# Designing a minibinder against a DUF3800 domain-containing protein

The binder covers a mixed surface on a DUF3800 domain-containing protein from Bacillales: largely hydrophobic strands, a helix bearing tryptophan and glutamate, and a loop of charged and aromatic residues. The starting design, 63 residues long, meets it with its second and third helices.

Target sequence: MYLVYVDESGDIGLTNSPTQFFVLSALVVHESQWENLLNDVLQFRSDMRSFYGLKLREEIHAAHFFSKPGKLARIPKHERLQICKKAIDFQENLGYIRLVNVVVRKLGKPSTYDVFEKAWSRLIQRIDNTIQYGNFPNGHGRERDKAIIIPDQTDNKKLTGLVRKMRRYNPVPNLGAPGYRMLQTIRIIEDPYFKDSANSFIHQLVDVNAYFLYQMHQPNSYIRSKKAQNYFRRYNSILCKVASRTDPNGIVYV

Starting binder sequence: DRRRRVRRIFREFRRYFRRSGNSARRRRVRELYRILRKYFRRNPGEDPEVFLRVILIFMREDF

This is the structural model for those sequences.
């Protein structure tokens, strides 16, 4: 079974919104590798404590690191950025994870465009398809694994309804031909597991991933001044490149 | 057989749930139980040992 941790960046508003993009970043890990992931993350956090003085109980939250550090202000801003950079490089070295990334371009969308539904339906579809073709690491060949979606803070009822709907009815336009084919997402467990992420080391990694996916597209002044909008490229080998037919980094643009 | 294994897993889960003193943890464990019970009822060919492993993962992650 695949565990799929998801975080968001940007907002879903089309009008009077400060954000031009809405992004989803998903960290995908097979349950057989979860103990390795936990041990590797604990070692990473131990290193961040030794090098930067970041205590194990202190949260990595990228948006807060650069705008509202609170007690973390004792760690210089450029070192808080280095912690994020090292979190990216740490994940890139994990051969047993993959990232699936969705970016909604909000500019020019009609007022009836449901940003939430479009982002999540594309993410769910790409995860199901990638499982179907065995393109995630550590899968069980012919028995085809399932996935559980583990979102951070979102519209729980709307997402659950979408997942249930897509298992029964998911028409997808045919490639290079008229009409539609039915691609029911039968590999996605129909009820997402909505977890409080406040003390989860793994959700803190996904928060960094969503943040830098967003900053790649709409960097703030600090991120731009440090050229940190390019940090997303560092994920490289763990990007699920088969998730997109058009983007070399596998980013699914909607 | 699979139904019997699943019922045993859910009984062990409920025992652990009763011993937990943290209301937030009990709520999370109850939600996971509900998701897995529903999924297993609809998918009787699925291996219940995979679901036990996933339950134990999320119980450990919350610690």
């Amino acid at each position: 079974m695949y565990l799929v941790y998801v975080d968001e960046s940007g907002d879903i508003g089309l009008t009077n919104s400060p954000t031009q993009f809405f992004v989803l970043s998903a960290l995908v890990v097979h349950e057989s590798q979860w103990e390795n992931l936990l041990n590797d993350v604990l070692q990473f956090r131990s290193d961040m404590r030794s090098f930067y003085g970041l205590k194990l109980r202190e949260e990595i939250h990228a948006a807060h690191f650069f705008s509202k550090p609170g007690k973390l202000a004792r760690i210089p801003k450029h070192e808080r950025l280095q912690i994020c950079k090292k979190a990216i490089d740490f994940q890139e070295n994990l051969g047993y994870i993959r990232l699936v990334n969705v970016v909604v371009r909000k500019l020019g969308k009609p007022s009836t465009y449901d940003v939430f539904e479009k982002a999540w339906s594309r993410l769910i579809q790409r995860i199901d398809n990638t499982i179907q073709y065995g393109n995630f690491p550590n899968g069980h060949g012919r028995e085809r694994d399932k996935a559980i979606i583990i979102p951070d803070q979102t519209d729980n009822k709307k997402l659950t309804g979408l997942v249930r709907k897509m298992r029964r009815y998911n028409p997808v336009p045919n490639l290079g031909a008229p009409g539609y084919r039915m691609l029911q997402t039968i590999r996605i467990i129909e009820d997402p597991y909505f977890k409080d992420s406040a003390n989860s080391f793994i959700h803190q990694l996904v928060d960094v991933n969503a943040y830098f996916l967003y900053q790649m597209h709409q960097p703030n002044s600090y991120i731009r001044s440090k050229k940190a909008q390019n940090y997303f490229r560092r994920y490289n080998s763990i990007l699920c490149k088969v998730a997109s037919r058009t983007d070399p980094n596998g980013i699914v643009y909607v | 057989d699979r139904r019997r294994r699943v019922r045993r897993i859910f009984r062990e889960f409920r025992r652990y749930f009763r011993r937990s003193g943290n209301s937030a943890r009990r709520r999370r464990v109850r939600e996971l139980y509900r998701i897995l019970r529903k999924y297993f009822r609809r998918n009787p060919g699925e291996d219940p040992e995979v679901f036990l492993r996933v339950i134990l993962i999320f119980m450990r992650e919350d610690f």

Every structure and binding outcome described here is computed, not measured. Each candidate is made by mutating the best design so far.

## Edges of the hydrophobic patch

The first candidate combines p.Tyr39Ile and p.Arg60Ile. Binder Tyr39 lies against target Lys146 and Ile189, and binder Arg60 against target Trp34. With these mutations, predicted affinity falls. No reliable binding arrangement emerges. Isoleucine may be too short for these contacts, but the two effects cannot be separated.

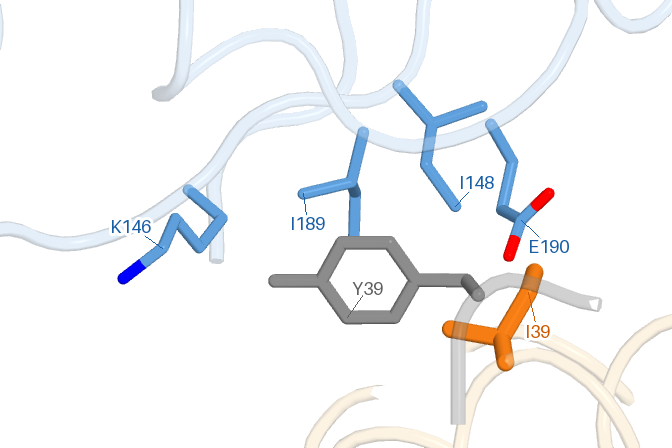
Mutation p.Tyr39Ile, with the old side chain gray, the new one orange, and target Lys146, Ile148, Ile189 and Glu190 blue. Dashes in these pictures mark polar contacts in a single prediction; the text follows the consensus of the predictions, so the two can differ.

Consider p.Val50Ser, which replaces a valine touching target Met1. Relative to the starting design, modelled affinity is lowered. The binder's placement becomes uncertain, perhaps because a small hydroxyl group is a poor partner for methionine.

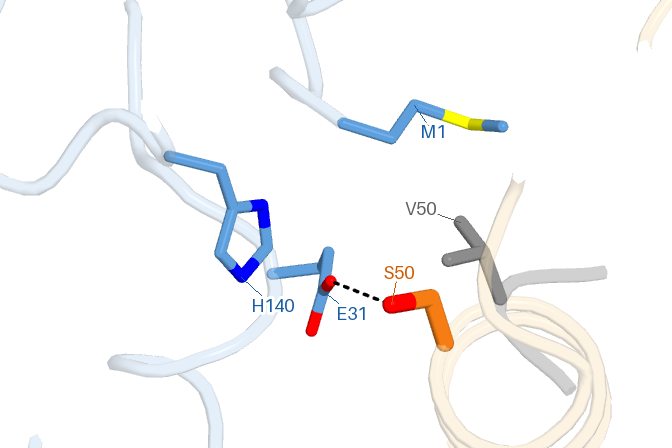
Mutation p.Val50Ser with target Met1, Glu31 and His140.

Binder Asp62 forms a salt bridge with target Lys195. In silico, p.Asp62Ala should raise affinity, and it is carried forward. The alanine rests on target Phe201, and their backbones share a hydrogen bond. Removing the short aspartate, a poor helix former, may let the end of the helix settle more favorably.

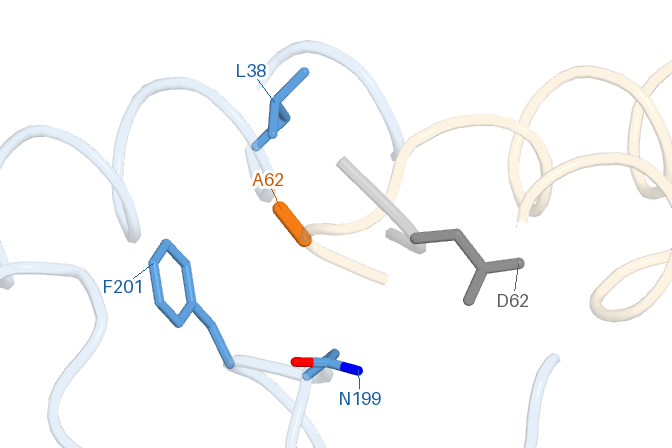
Mutation p.Asp62Ala with target Leu38, Asn199 and Phe201, the old binder overlaid on the new pose.

## The strands and their surroundings

The next candidate pairs p.Ile35Met with p.Phe58Asn. Binder Ile35 contacts target Asp191 and Tyr193, while binder Phe58 sits among target Leu3, Tyr5, Ile150, Tyr193 and Lys195. With both mutations, predicted affinity falls sharply, and the complex is poorly defined. A polar amide in largely hydrophobic surroundings is a plausible cause, although the methionine may contribute.

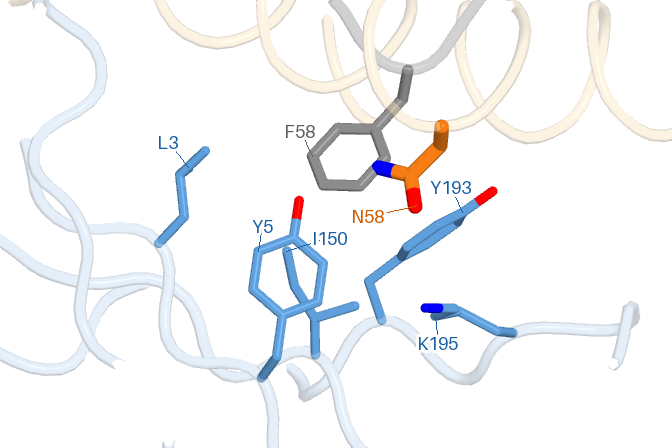
Mutation p.Phe58Asn with target Leu3, Tyr5, Ile150, Tyr193 and Lys195.

Consider p.Val50Ser in the Ala62 design, where the valine touches target Met1 and Glu31. Relative to the best design so far, computed affinity is greatly lowered. The binder again lacks a dependable placement, which suggests that this position prefers a nonpolar side chain.

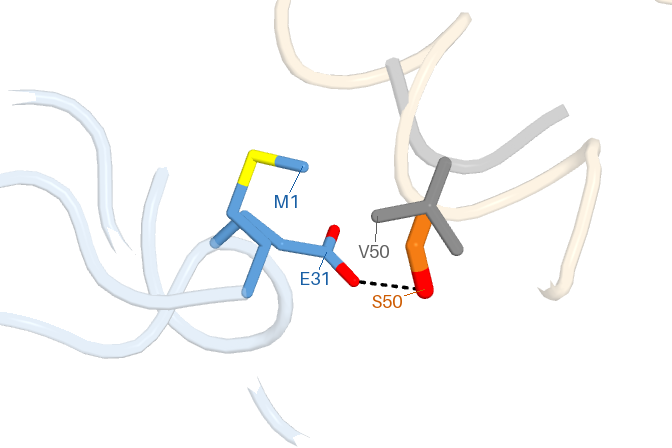
Mutation p.Val50Ser with target Met1 and Glu31.

The binder's terminal Phe63 lies against target Trp34, Leu37 and Leu38, and its backbone hydrogen-bonds to target Tyr5 and Ser200. In silico, p.Phe63Asn should lower affinity. The new contacts are uncertain, but asparagine probably cannot cover this nonpolar surface as the ring does.

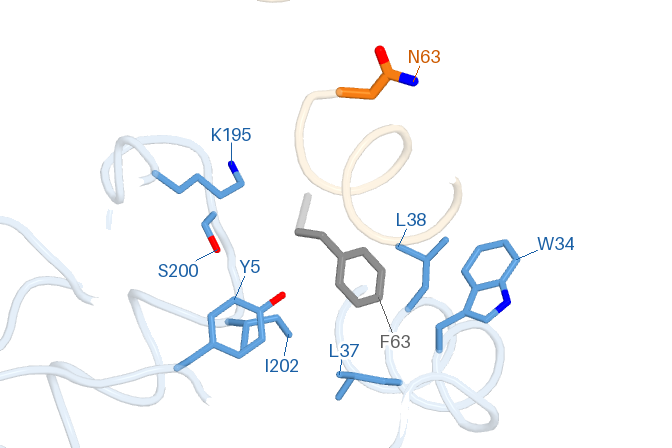
Mutation p.Phe63Asn overlaid on the earlier pose, with target residues including Tyr5, Trp34, Leu37 and Leu38.

## The loops facing the second helix

Mutations p.Leu32Ala and p.Glu46Arg alter a leucine touching target Tyr193 and a loop glutamate paired with target Lys146. With the two together, predicted affinity falls steeply. No clear binding mode remains. Reversing the charge beside the lysine may cause repulsion, though the smaller side chain at position 32 could also matter.

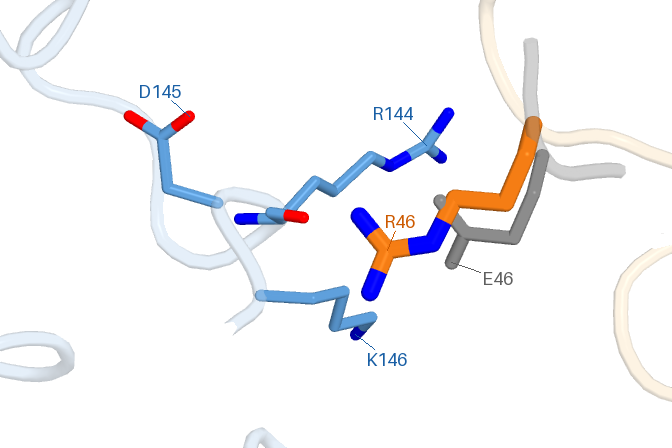
Mutation p.Glu46Arg overlaid on the earlier pose, with target Arg144, Asp145 and Lys146.

Consider p.Arg42Gln, at an arginine that forms a salt bridge with target Glu190. Expected affinity is neither appreciably raised nor lowered, and the mutation is not kept. Glutamine hydrogen-bonds to the same glutamate, and binder Arg53 gains contact with target Trp34. A neutral donor appears sufficient here.

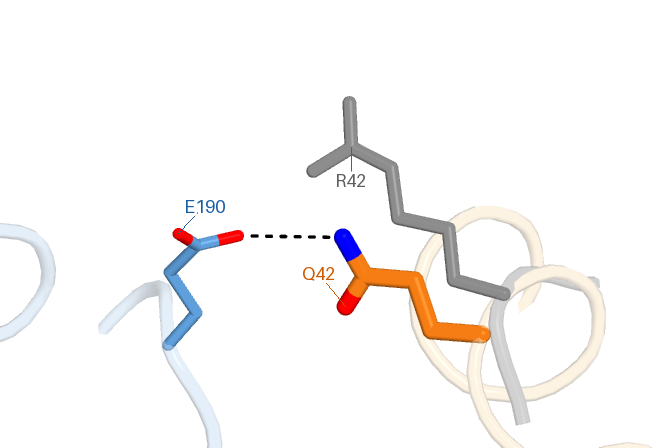
Mutation p.Arg42Gln with target Glu190.

Binder Leu32 rests on target Tyr193, whereas binder Leu56 has no consistent target partner. In silico, p.Leu32Gly with p.Leu56Arg should raise affinity greatly, and both are carried forward. Gly32 only grazes the tyrosine, and Arg56 finds no lasting contact. Elsewhere, binder Leu36 reaches target Met1, and binder Phe58 shifts from target Ile150 to Ile148. Removing bulk may let the helices reseat, but neither mutation can be credited alone.

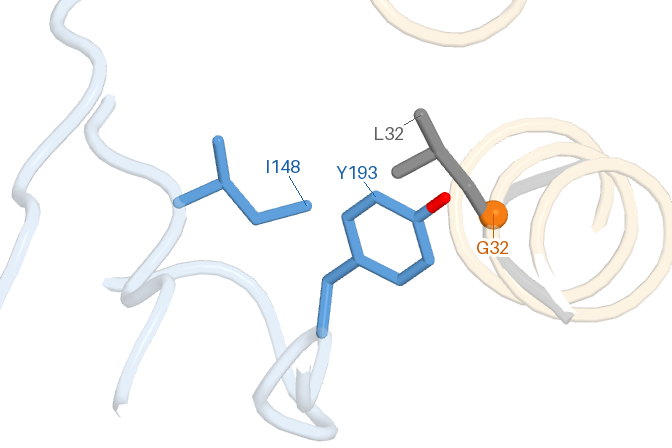
Mutation p.Leu32Gly with target Ile148 and Tyr193.

## The target's amino terminus and acidic rim

Mutations p.Lys38Arg and p.Val50Ser come next. Binder Lys38 bridges target Glu190 and Asp191, near the similarly charged target Arg164, and binder Val50 touches target Met1. With this pair, modelled affinity falls. Arg38 keeps only the bridge to Asp191, which binder Arg34 loses, and Ser50 hydrogen-bonds to target Glu31. That bond may not repay the lost nonpolar contact, in line with the earlier serine candidates.

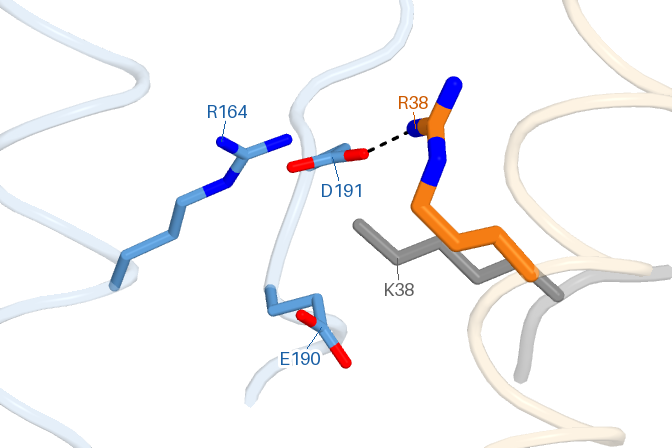
Mutation p.Lys38Arg with target Arg164, Glu190 and Asp191.

Consider p.Arg53Leu with p.Phe58Leu. Binder Arg53 forms a salt bridge with target Glu31, and binder Phe58 contacts target Ile148 and Tyr193. Relative to the best design so far, predicted affinity is much lower, and the binder cannot be placed reliably. Losing the charge pair, the aromatic packing or both could explain this.

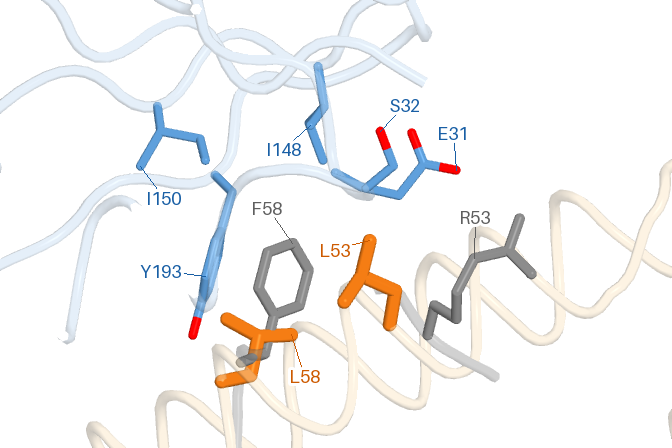
Mutations p.Phe58Leu and p.Arg53Leu overlaid on the earlier pose, with target Glu31, Ser32, Ile148, Ile150 and Tyr193.

Binder Phe40 and Val50 both touch target Met1. In silico, p.Phe40Tyr with p.Val50Ile should leave affinity about the same, and neither is kept. Tyr40 has no persistent contact, while Ile50 stays against the methionine, probably preserving the nonpolar packing that valine supplies.

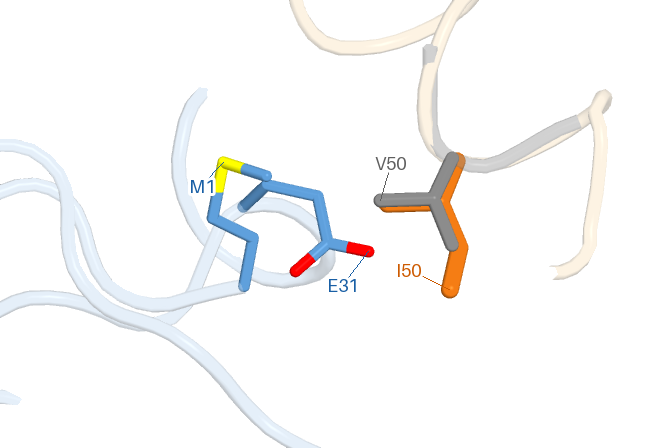
Mutation p.Val50Ile with target Met1 and Glu31.

## Around the target's Tyr193 loop

Mutations p.Arg28Thr and p.Arg53Ala replace two binder arginines, the first making a backbone hydrogen bond with target Tyr193 and the second pairing with target Glu31. With both replaced, computed affinity falls sharply, and no trustworthy arrangement is found. Both candidates lacking Arg53 fare badly, hinting that its salt bridge matters, although neither isolates it.

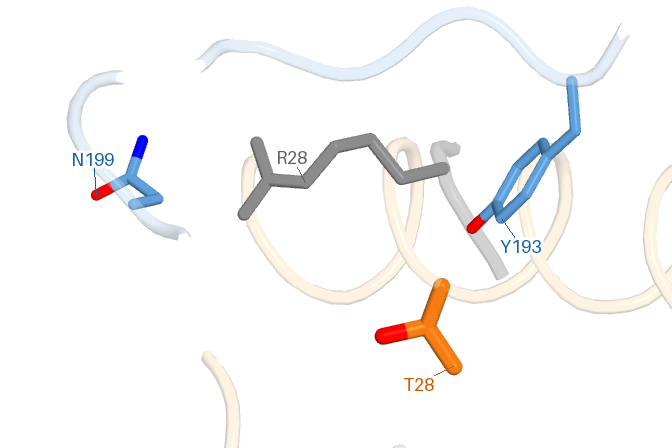
Mutation p.Arg28Thr overlaid on the earlier pose, with target Tyr193 and Asn199.

Consider p.Phe51Val with p.Ala62Glu, at binder positions that now have no stable target contact. Predicted affinity is raised, and both are carried forward. Val51 still has no regular partner, and Glu62 only brushes target Tyr193 and Lys195. Binder Arg28 trades its backbone hydrogen bond for packing against that lysine. These contacts do not clearly explain the gain.

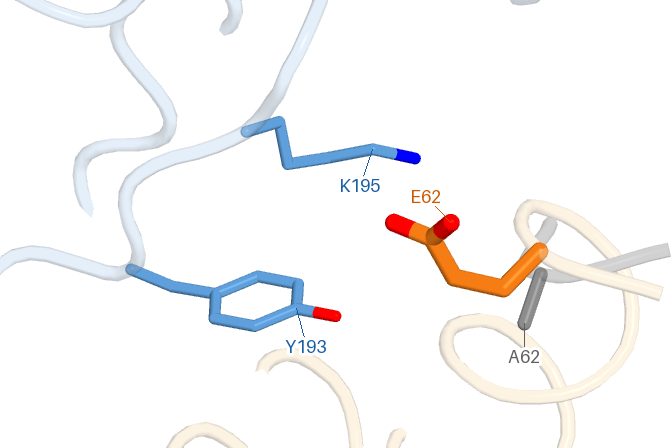
Mutation p.Ala62Glu with target Tyr193 and Lys195.

Binder Lys38 still pairs with target Glu190 and Asp191, close to target Arg164. In silico, p.Lys38Arg alone should not noticeably alter affinity, and lysine is retained. The arginine remains near Arg164 and bridges only Asp191, which seems to suffice. This points toward serine as the liability in the earlier pairing with p.Val50Ser.

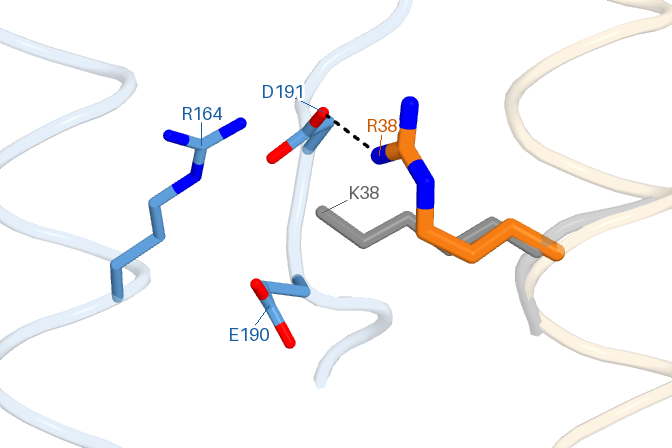
Mutation p.Lys38Arg beside target Arg164, Glu190 and Asp191.

Another candidate joins p.Arg28Thr to p.Lys38Arg, changing the arginine against target Lys195 and the lysine bridging target Glu190 and Asp191. With these mutations, predicted affinity stays roughly where it was, and neither is kept. Thr28 rests on target Tyr193, Arg38 pairs with Asp191, and binder Arg25 gains a hydrogen bond to target Asn199. Tolerance of threonine further implicates p.Arg53Ala in the earlier loss, though the background differs.

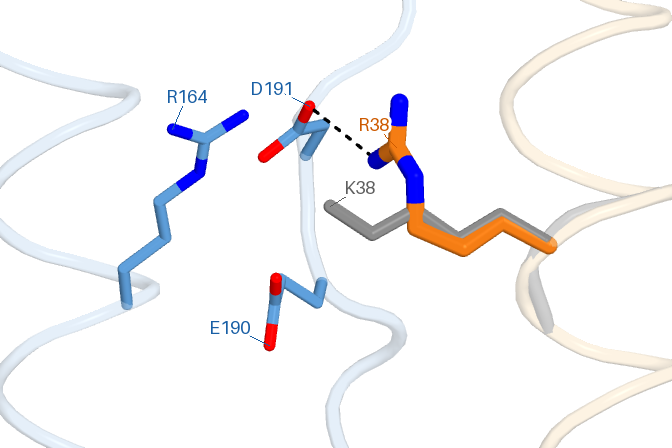
Mutation p.Lys38Arg shown with target Arg164, Glu190 and Asp191.

Consider p.Glu31Gln, at the binder's own Glu31, which has no sustained contact with the target. Modelled affinity is essentially unchanged, and the mutation is not adopted. Glutamine likewise finds no partner, which probably explains the indifference.

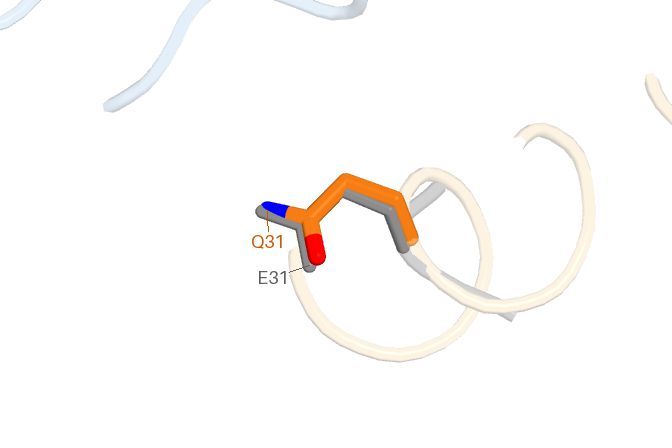
Mutation p.Glu31Gln, with no target residue near enough to draw.

## The interface as a whole

The best design overall carries p.Leu32Gly, p.Phe51Val, p.Leu56Arg and p.Asp62Glu, the last reached by way of alanine. Its interface is confidently modelled, and its predicted affinity is far above that of the starting design.

Final binder sequence: DRRRRVRRIFREFRRYFRRSGNSARRRRVREGYRILRKYFRRNPGEDPEVVLRVIRIFMREEF

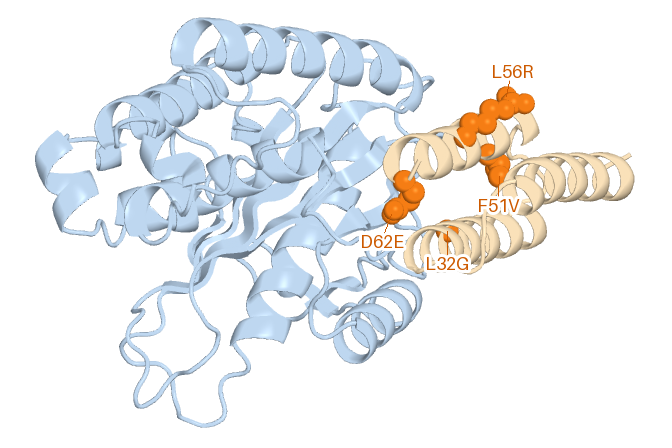
The final complex, with the target pale blue, the binder pale orange and side chains that differ from the start as orange spheres.

The predictions favor a nonpolar center. Binder Val54 and Ile57 cover target Leu3, aromatic Phe58 meets target Ile148 and Tyr193, and Ile35 also rests on that tyrosine. Binder Leu36, Tyr39 and Val50 surround target Met1, with valine or isoleucine suiting position 50.

Around this center, they favor complementary charges. Binder Arg53 and Arg60 pair with target Glu31 and Glu35, respectively, and binder Glu61 pairs with target Lys195 while hydrogen-bonding to target Tyr5 and Trp34. Binder Arg34, Lys38 and Arg42 face target Glu190 and Asp191, where arginine at 38 or glutamine at 42 is tolerated. The roles of binder positions 34, 36, 54, 57 and 61 rest on modelled contacts alone.

Glycine at binder position 32 is favored together with arginine at 56, as is valine at 51 with glutamate at 62. The clearest substitution to avoid is serine at 50, followed by asparagine at 63. Less directly, since these changes come only in pairs, the predictions disfavor replacing binder Phe58 or Arg53, or reversing the charge of binder Glu46.